Mutations in an antibody Fv against a Burkholderiaceae glutaredoxin family protein

The site on this glutaredoxin family protein poses a mixed chemical problem. Exposed aromatic and aliphatic side chains lie among acidic and basic ones, so a binder must cover nonpolar surface without leaving buried charges unpaired. All structures and binding outcomes described here were computed, and none was measured.

Target sequence: MKRASGAPFVLYGRAWCHLCEDMRAELEPIAARHGLGVEWIDIDEDPLLEARYNERVPVLMLDGVELCQYRLDVRAVNAALDAREPRGR

Starting design: VH: QVQLQETGGGLVQPGASMKLSCKASGFTSLNSPLYWVRQRPGQGLEWVAWIIPVIDKFDYNDKVKGRATITRDTSSNTAYLQMSSLTSEDTAVYYCAREYGPQTYWGQGTTVTVSS VL: DIVLTQTPLTLPVSPGQRATISCRASQSLLKFGKNRLQWYQQKPGQPPKLLVYWASNLASGVPARFSGSGSGTDFTLTIHPVEPEDFATYFCQQSLQLPYTFGGGTKLEIK

A model of the two together, with the target as the first chain:
């Protein structure tokens, strides 16, 4: 389930997760350059999220659409950002 | 309940090979990181092999590189560590460990003794 | 390889006292704002148990009397108050780069 829309990026992960922390750290400068927030969601705090995602973390969403999992796909992120804000060109 | 069980230890002769098994039960997949760690008698812990299956990343301690192979059988939820050219320096308790959910789980260990 | 040096090698304490164990790394363990150092507890005949990850985060189910601190190359595990079940060997471990390495251990002994 998505969080409220205050942060267009949503990153599902776990507290003790090497891949999750690496994706988060790689995403944050990209998000900051575009003035966008990143909402971190710990799936272990919600039984429904844990059941849905389980070992499938990290998962990165932008505006409710899944962009990548496990490793940051910078090309997919940049393409989605370009499509998202054509007026900011 | 998630559990890890190592098997395959025992007495082996120098120069022989061994194949250790790490049976996982209660896990939904083998996609999270898995480690082989050993502990020589009276000594500390030493990482041996490491794999993150979902991104096809793996590596080995330099002391075993070239003579160690980590593999998996997803149908039996079992990971393996195979080592050749064993020496007395390989005598240790071998543990498998796995990051799963918010925890790292460890097996009870299997003892390998390489006779002189 | 990153060398982790633990001090002391043995630490006699009485239950109720504070125990302080140090780990020094041969290079900074800081990556992406996180110090990639863990603390493990090991009792005889048992596998290690994760206590602290990334220098200061308690693993699930670990009592609050355990705490980790430090940054860069110098790290500390503190146990206060020491309970009878805490007498064990403690290892630091780095996950900054392969090969992952462990400290030589500190044996916490009843005084």

Residues are numbered sequentially along each chain. Initially, heavy-chain CDR-H1 lay against target Asn54 and Glu55, CDR-H2 against target Tyr70 and Arg71, and CDR-H3 against target Trp16 and His18. The light chain also touched Trp16 and reached the target helix bearing Glu21 and Asp22. Each step was made from, and compared with, the best design so far.

Step 1. Heavy-chain T104D replaced a CDR-H3 threonine that hydrogen-bonded to target Trp16. Predicted affinity increased, and the mutation was kept. The aspartate only grazed Trp16, but hydrogen bonds appeared from heavy-chain Asn31, Ser32 and Glu99 to target Tyr70, Glu55 and His18, respectively, suggesting an indirect benefit.

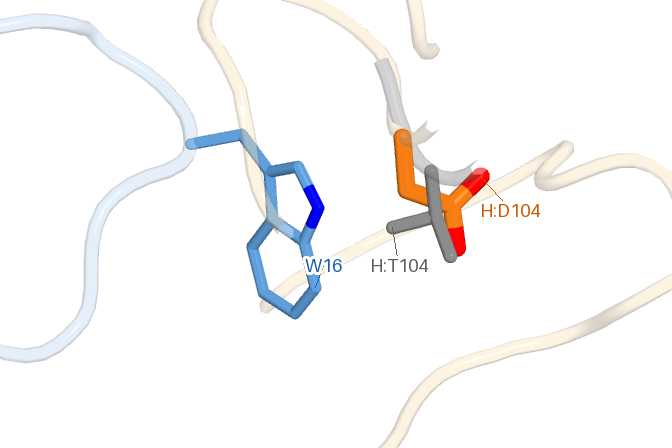
Heavy-chain T104D beside target Trp16, with the old side chain gray, the new one orange and target residues blue. Dashes in these pictures mark polar contacts in a single prediction; the text counts only contacts that most of the models share.

Step 2. Heavy-chain S32N altered a CDR-H1 serine that bonded to target Glu55 through both backbone and side chain. The modelled interface was about as good as before, and serine stayed. Asparagine bonded to the Glu55 backbone while neighboring hydrogen bonds were lost and gained, apparently an even exchange.

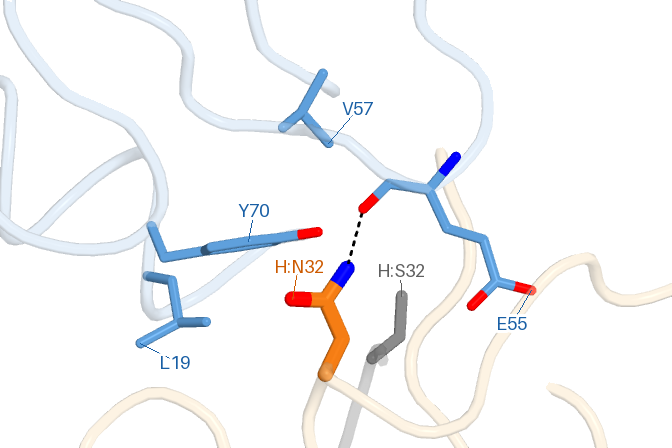
Heavy-chain S32N with target Leu19, Glu55, Val57 and Tyr70.

Step 3. Heavy-chain N31F removed a CDR-H1 amide that hydrogen-bonded to target Tyr70. Predicted affinity was essentially unchanged, so the mutation was not adopted. Phenylalanine retained a backbone bond to target Glu55 and rested against Glu55 and Tyr70, perhaps making up in packing for the lost polar contact.

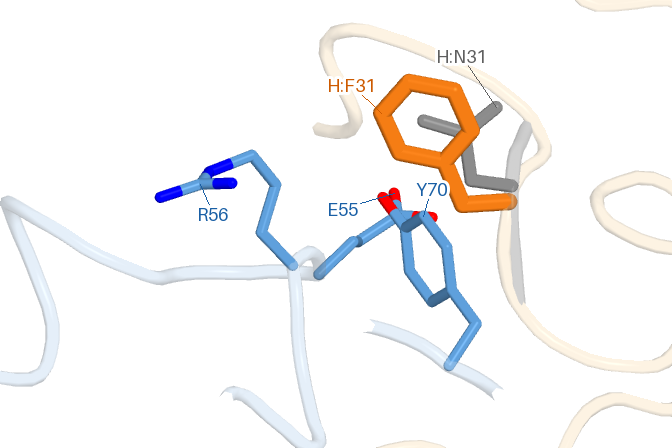
Heavy-chain N31F with target Glu55, Arg56 and Tyr70.

Step 4. Heavy-chain L30P + S32N and light-chain K31R were combined. The leucine had brushed target Glu55, the serine had bonded to it, and the CDR-L1 lysine had lightly touched target Asp22. The variant was expected to be a much weaker binder and was discarded. It could not be placed reliably on the target. S32N alone had been tolerated, implicating the other mutations or the combination.

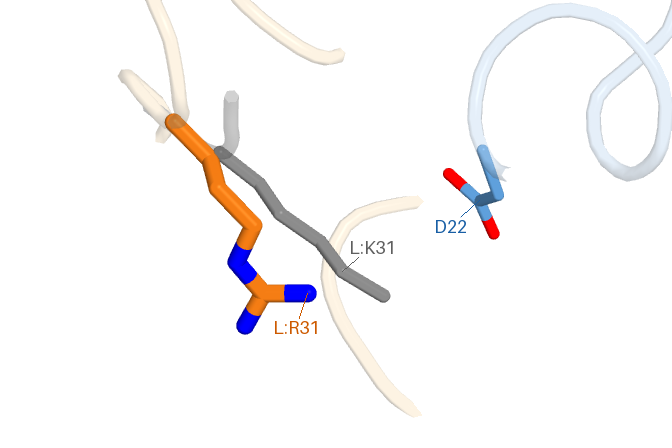
Light-chain K31R near target Asp22, with the variant superimposed on the earlier design's pose.

Step 5. Light-chain F32K + Y53K exchanged two aromatics for lysines: Phe32 in CDR-L1 had contacted target Ala25, and framework Tyr53 had covered target Ala15 and Trp16. The modelled interface deteriorated sharply, and both were dropped. No dependable binding arrangement emerged. Charged side chains probably suit these nonpolar contacts poorly, although neither mutation was tested alone.

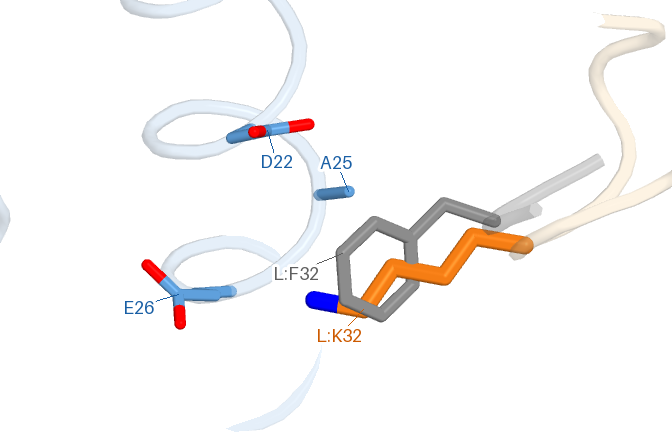
Light-chain F32K near target Asp22, Ala25 and Glu26, overlaid on the earlier design's pose.

Step 6. Heavy-chain E99T shortened a CDR-H3 glutamate that lay along target Trp16, Cys17 and His18 and hydrogen-bonded to the histidine's backbone and side chain. Predicted affinity decreased greatly, and glutamate was retained. The variant's position on the target was uncertain. Threonine likely lacks both the reach and the carboxylate needed to engage His18.

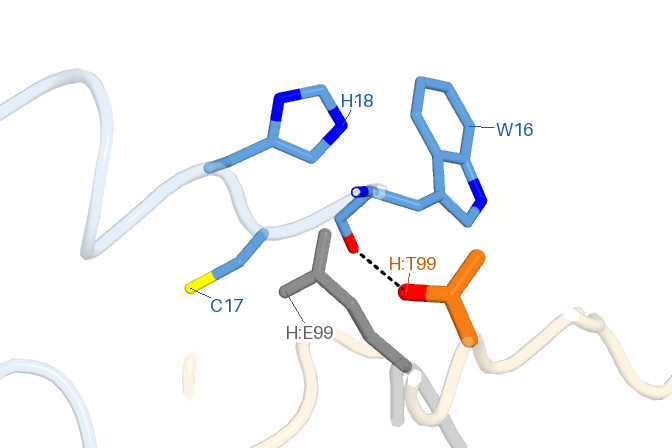
Heavy-chain E99T with target Trp16, Cys17 and His18.

Step 7. Heavy-chain N31D + S32G + G101I changed two CDR-H1 residues bonded to target Glu55 and a CDR-H3 glycine whose backbone bonded to that of target Trp16. A far weaker binder was predicted, and the set was rejected. No reliable complex was obtained. An added acid near Glu55, a looser loop or a branched side chain crowding Trp16 could each be responsible.

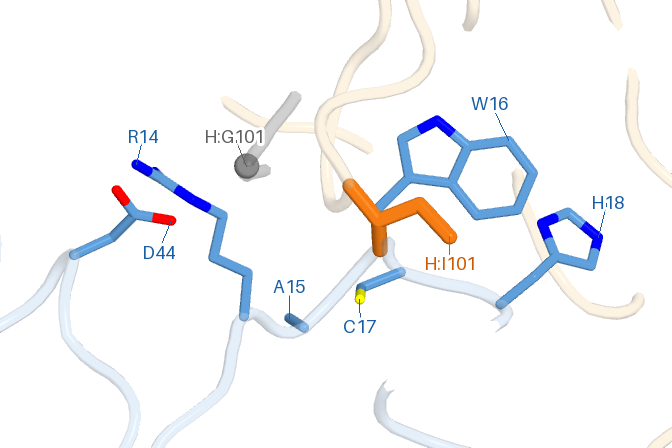
Heavy-chain G101I overlaid on the earlier design's pose, with target Arg14, Ala15, Trp16, Cys17, His18 and Asp44.

Step 8. Heavy-chain G101K and light-chain K31R replaced the glycine bonded to target Trp16 and the lysine at the edge of target Asp22. The modelled interface improved, and both were carried forward. Heavy-chain Lys101 formed a salt bridge with target Asp44, despite approaching the like-charged target Arg14. Light-chain Arg31 paired with Asp22 and bonded to the backbone of target Glu21. Either new charge pair may have contributed.

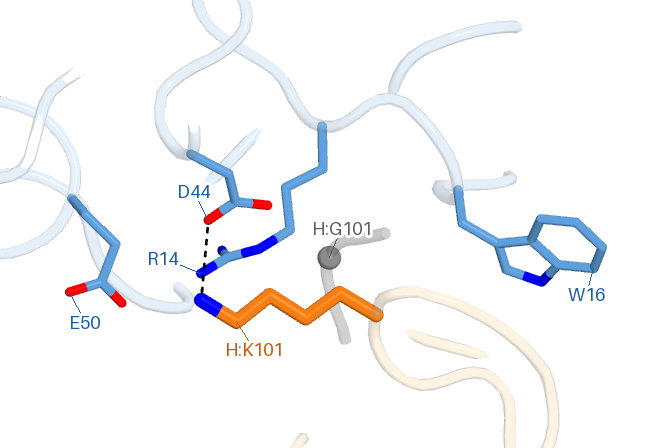
Heavy-chain G101K with target Arg14, Trp16, Asp44 and Glu50.

Step 9. Heavy-chain K57F and light-chain F32W changed a CDR-H2 lysine close to target Arg71 and the phenylalanine now resting on target Glu21, Arg24 and Ala25. Predicted affinity decreased steeply, and neither was kept. The binding geometry was unresolved. Removing a like-charge pair should help in principle, so one of the bulky rings may have fitted poorly.

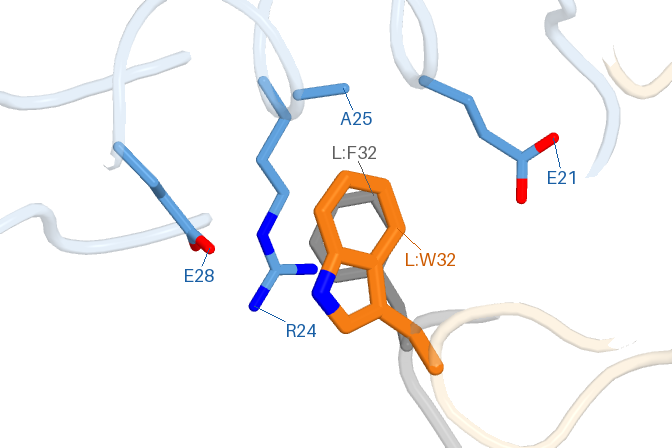
Light-chain F32W with target Glu21, Arg24, Ala25 and Glu28.

Step 10. Heavy-chain S32N was applied again, now to a serine without any persistent target contact. The variant was expected to bind about equally well, and serine remained. Asparagine only skimmed target Trp16, so swapping small polar groups here seemed to matter little.

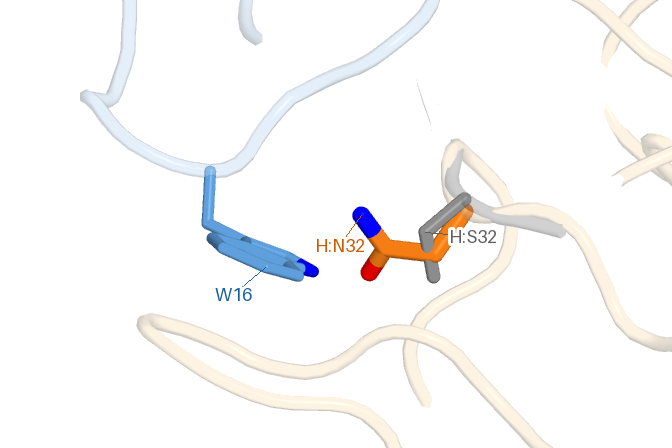
Heavy-chain S32N beside target Trp16.

Step 11. Heavy-chain P33V replaced a CDR-H1 proline lying against target His18. The result was expected to be a stronger binder and became the best design so far. Valine touched the same histidine, and light-chain Phe32 lost contact with target Glu21. These contacts do not explain the gain, though removing proline's constraint may have eased the loop.

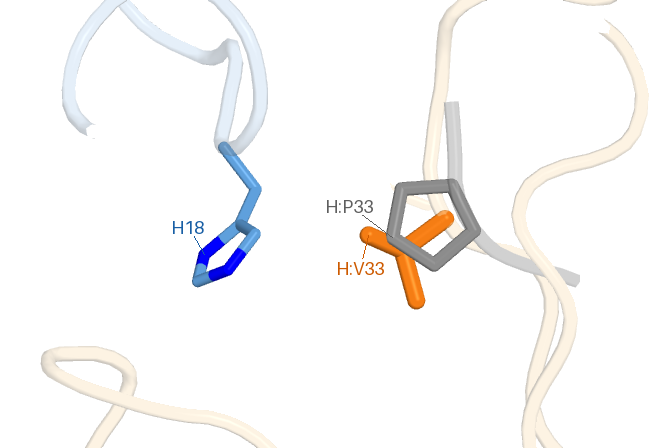
Heavy-chain P33V beside target His18.

Step 12. Heavy-chain L30P + P53E + Q103T involved a leucine brushing target Glu55, a CDR-H2 proline with no lasting target contact, and a CDR-H3 glutamine grazing target Trp16. Predicted affinity increased, and all three were retained. Heavy-chain Pro30 and Asn31 settled against Glu55 and heavy-chain Thr28 bonded to it, while the other two mutations added no contacts. A better-seated CDR-H1 is plausible, but credit cannot be assigned. L30P and light-chain K31R, both part of step 4, were evidently compatible in this background.

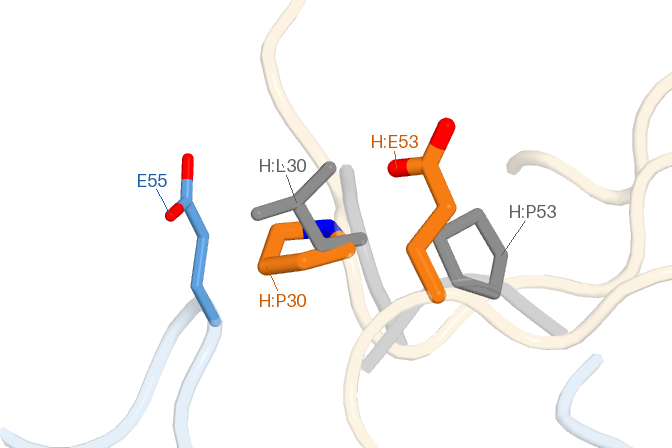
Heavy-chain L30P + P53E with target Glu55.

Step 13. Heavy-chain S32L + D104T replaced the noncontacting serine and reverted the aspartate from step 1, which by now lay against target Trp16 and hydrogen-bonded to it. The modelled interface improved, and both were adopted. Leucine lightly touched target Cys17, Leu19, Val57 and Tyr70, whereas threonine made no consistent contact. Heavy-chain Thr28 and Pro30 engaged target Asn54, and heavy-chain Lys101 gained contact with Trp16. Leucine may suit this largely nonpolar patch, although its effect was not isolated.

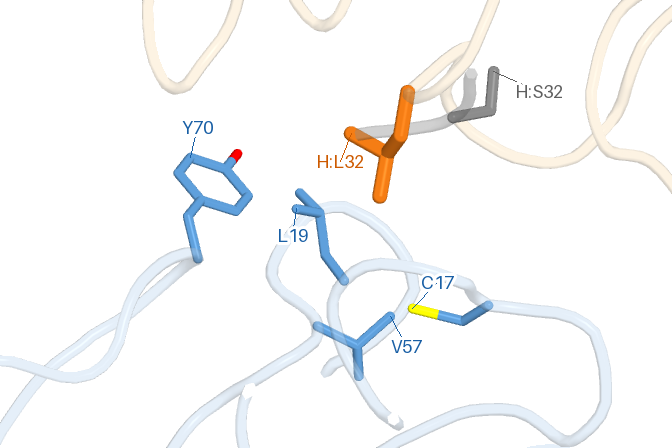
Heavy-chain S32L with target Cys17, Leu19, Val57 and Tyr70.

Step 14. Heavy-chain I52E and light-chain Y100N changed a CDR-H2 isoleucine against target Leu19 and a CDR-L3 tyrosine that touched and hydrogen-bonded to target His18. Predicted affinity decreased, so both were dropped. Glutamate still met Leu19, but asparagine scarcely reached His18, and light-chain Trp54 lost target Trp16. Placing charge against leucine and removing the ring probably outweighed new bonds to His18 from elsewhere.

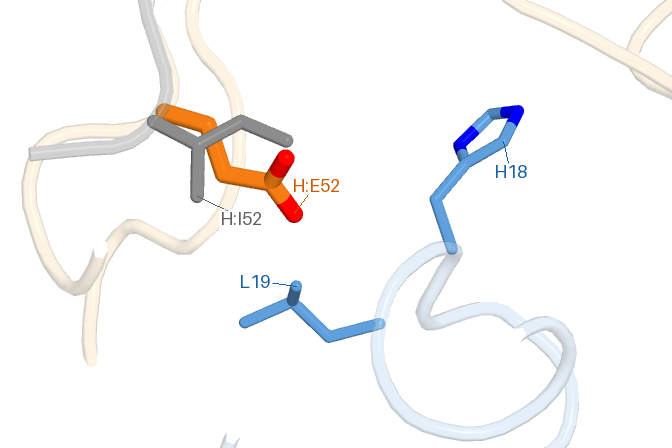
Heavy-chain I52E with target His18 and Leu19.

Step 15. Heavy-chain K101Y substituted a ring for the lysine, which now lay along target Trp16 without its earlier salt bridge. The modelled interface deteriorated markedly, and lysine stayed. Tyrosine contacted target Ala15 and Asp44 instead, and CDR-H1 traded contacts with target Asn54 for ones with Glu55. The rigid ring may be unable to follow Trp16 as a flexible chain can.

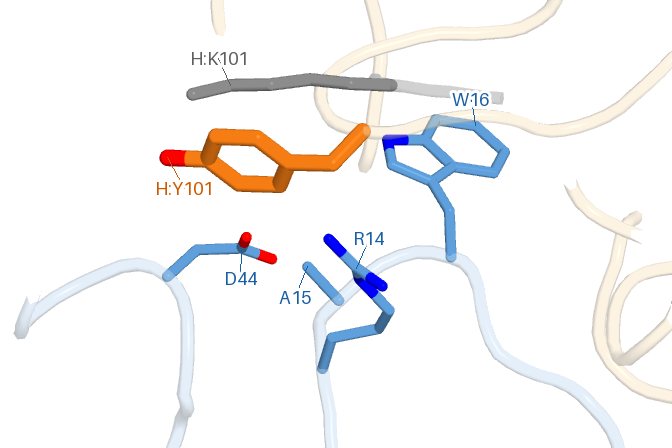
Heavy-chain K101Y with target Arg14, Ala15, Trp16 and Asp44.

Step 16. Heavy-chain Y100Q replaced a CDR-H3 tyrosine in marginal contact with target Trp16. This variant was expected to be a weaker binder and was set aside. Glutamine's contact was equally slight. Despite gains elsewhere, heavy-chain Ile55 lost target Tyr70 and light-chain Tyr100 no longer rested on target His18, suggesting that the removed ring had supported the surrounding loops.

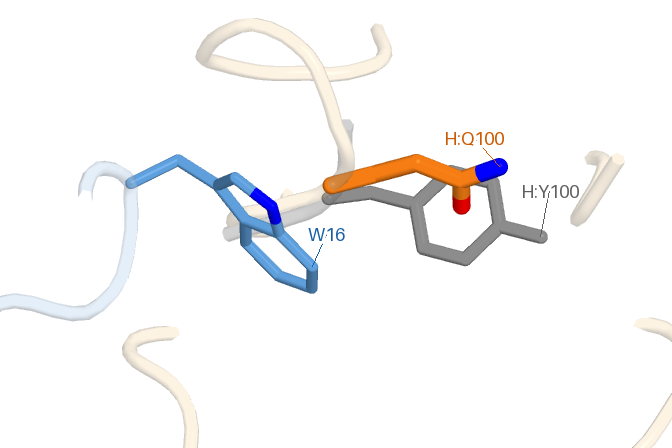
Heavy-chain Y100Q beside target Trp16.

Step 17. Heavy-chain K101G restored the original glycine in place of the lysine against target Trp16. Predicted affinity decreased substantially, and the reversion was rejected. Glycine hardly touched Trp16, heavy-chain Glu99 also lost contact with it, and CDR-H1 left target Asn54. Together with step 15, this suggests that lysine's length and flexibility, and possibly its charge, mattered in this background.

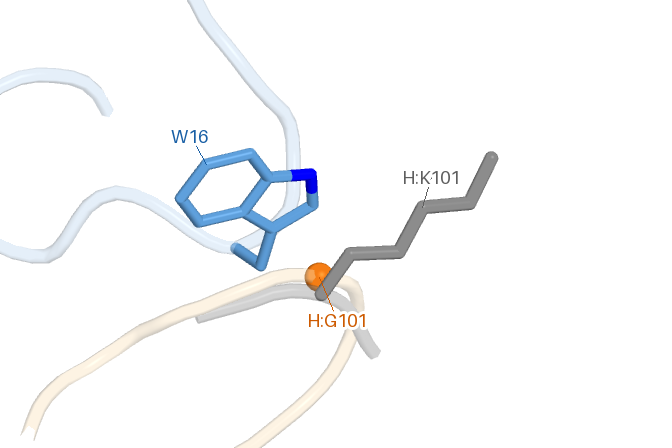
Heavy-chain K101G beside target Trp16.

The best design overall came from step 13. It carried heavy-chain L30P + S32L + P33V + P53E + G101K + Q103T and light-chain K31R. Its interface was modelled with confidence, and it was expected to be a far stronger binder than the starting design.

Final design: VH: QVQLQETGGGLVQPGASMKLSCKASGFTSPNLVLYWVRQRPGQGLEWVAWIIEVIDKFDYNDKVKGRATITRDTSSNTAYLQMSSLTSEDTAVYYCAREYKPTTYWGQGTTVTVSS VL: DIVLTQTPLTLPVSPGQRATISCRASQSLLRFGKNRLQWYQQKPGQPPKLLVYWASNLASGVPARFSGSGSGTDFTLTIHPVEPEDFATYFCQQSLQLPYTFGGGTKLEIK

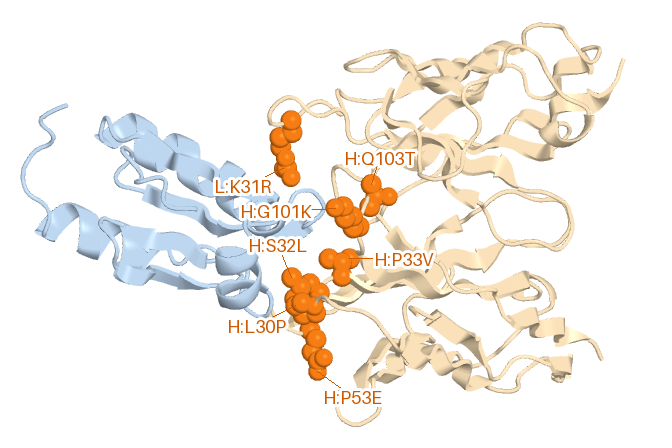
The final complex, with the target pale blue, the binder pale orange and side chains that differ from the start shown as orange spheres.

For this target, the predictions favor a binder centered on target Trp16 and His18. The clearest preferences were for heavy-chain Glu99, which reached along both and bonded to the His18 backbone, and heavy-chain Lys101, whose long chain lay against Trp16. Light-chain Trp54 and Tyr100 added aromatic cover, and heavy-chain tyrosine was preferred to glutamine at position 100 despite little direct contact.

Around this center, the favored design met target Glu21 and Asp22 with basic side chains (light-chain Arg31, Lys34 and Arg36) and the adjoining helix surface with light-chain Phe32. Aliphatic heavy-chain Ile52, Val54 and Ile55 covered target Leu19 and Tyr70, heavy-chain Thr28 and Pro30 engaged target Asn54 and Glu55, and valine was preferred to proline at heavy-chain position 33. The predictions argue against shortening heavy-chain Glu99 or putting glycine or tyrosine at heavy-chain position 101. Less certainly, because these mutations came in groups, they also disfavor charges at nonpolar contacts and replacement of light-chain Phe32.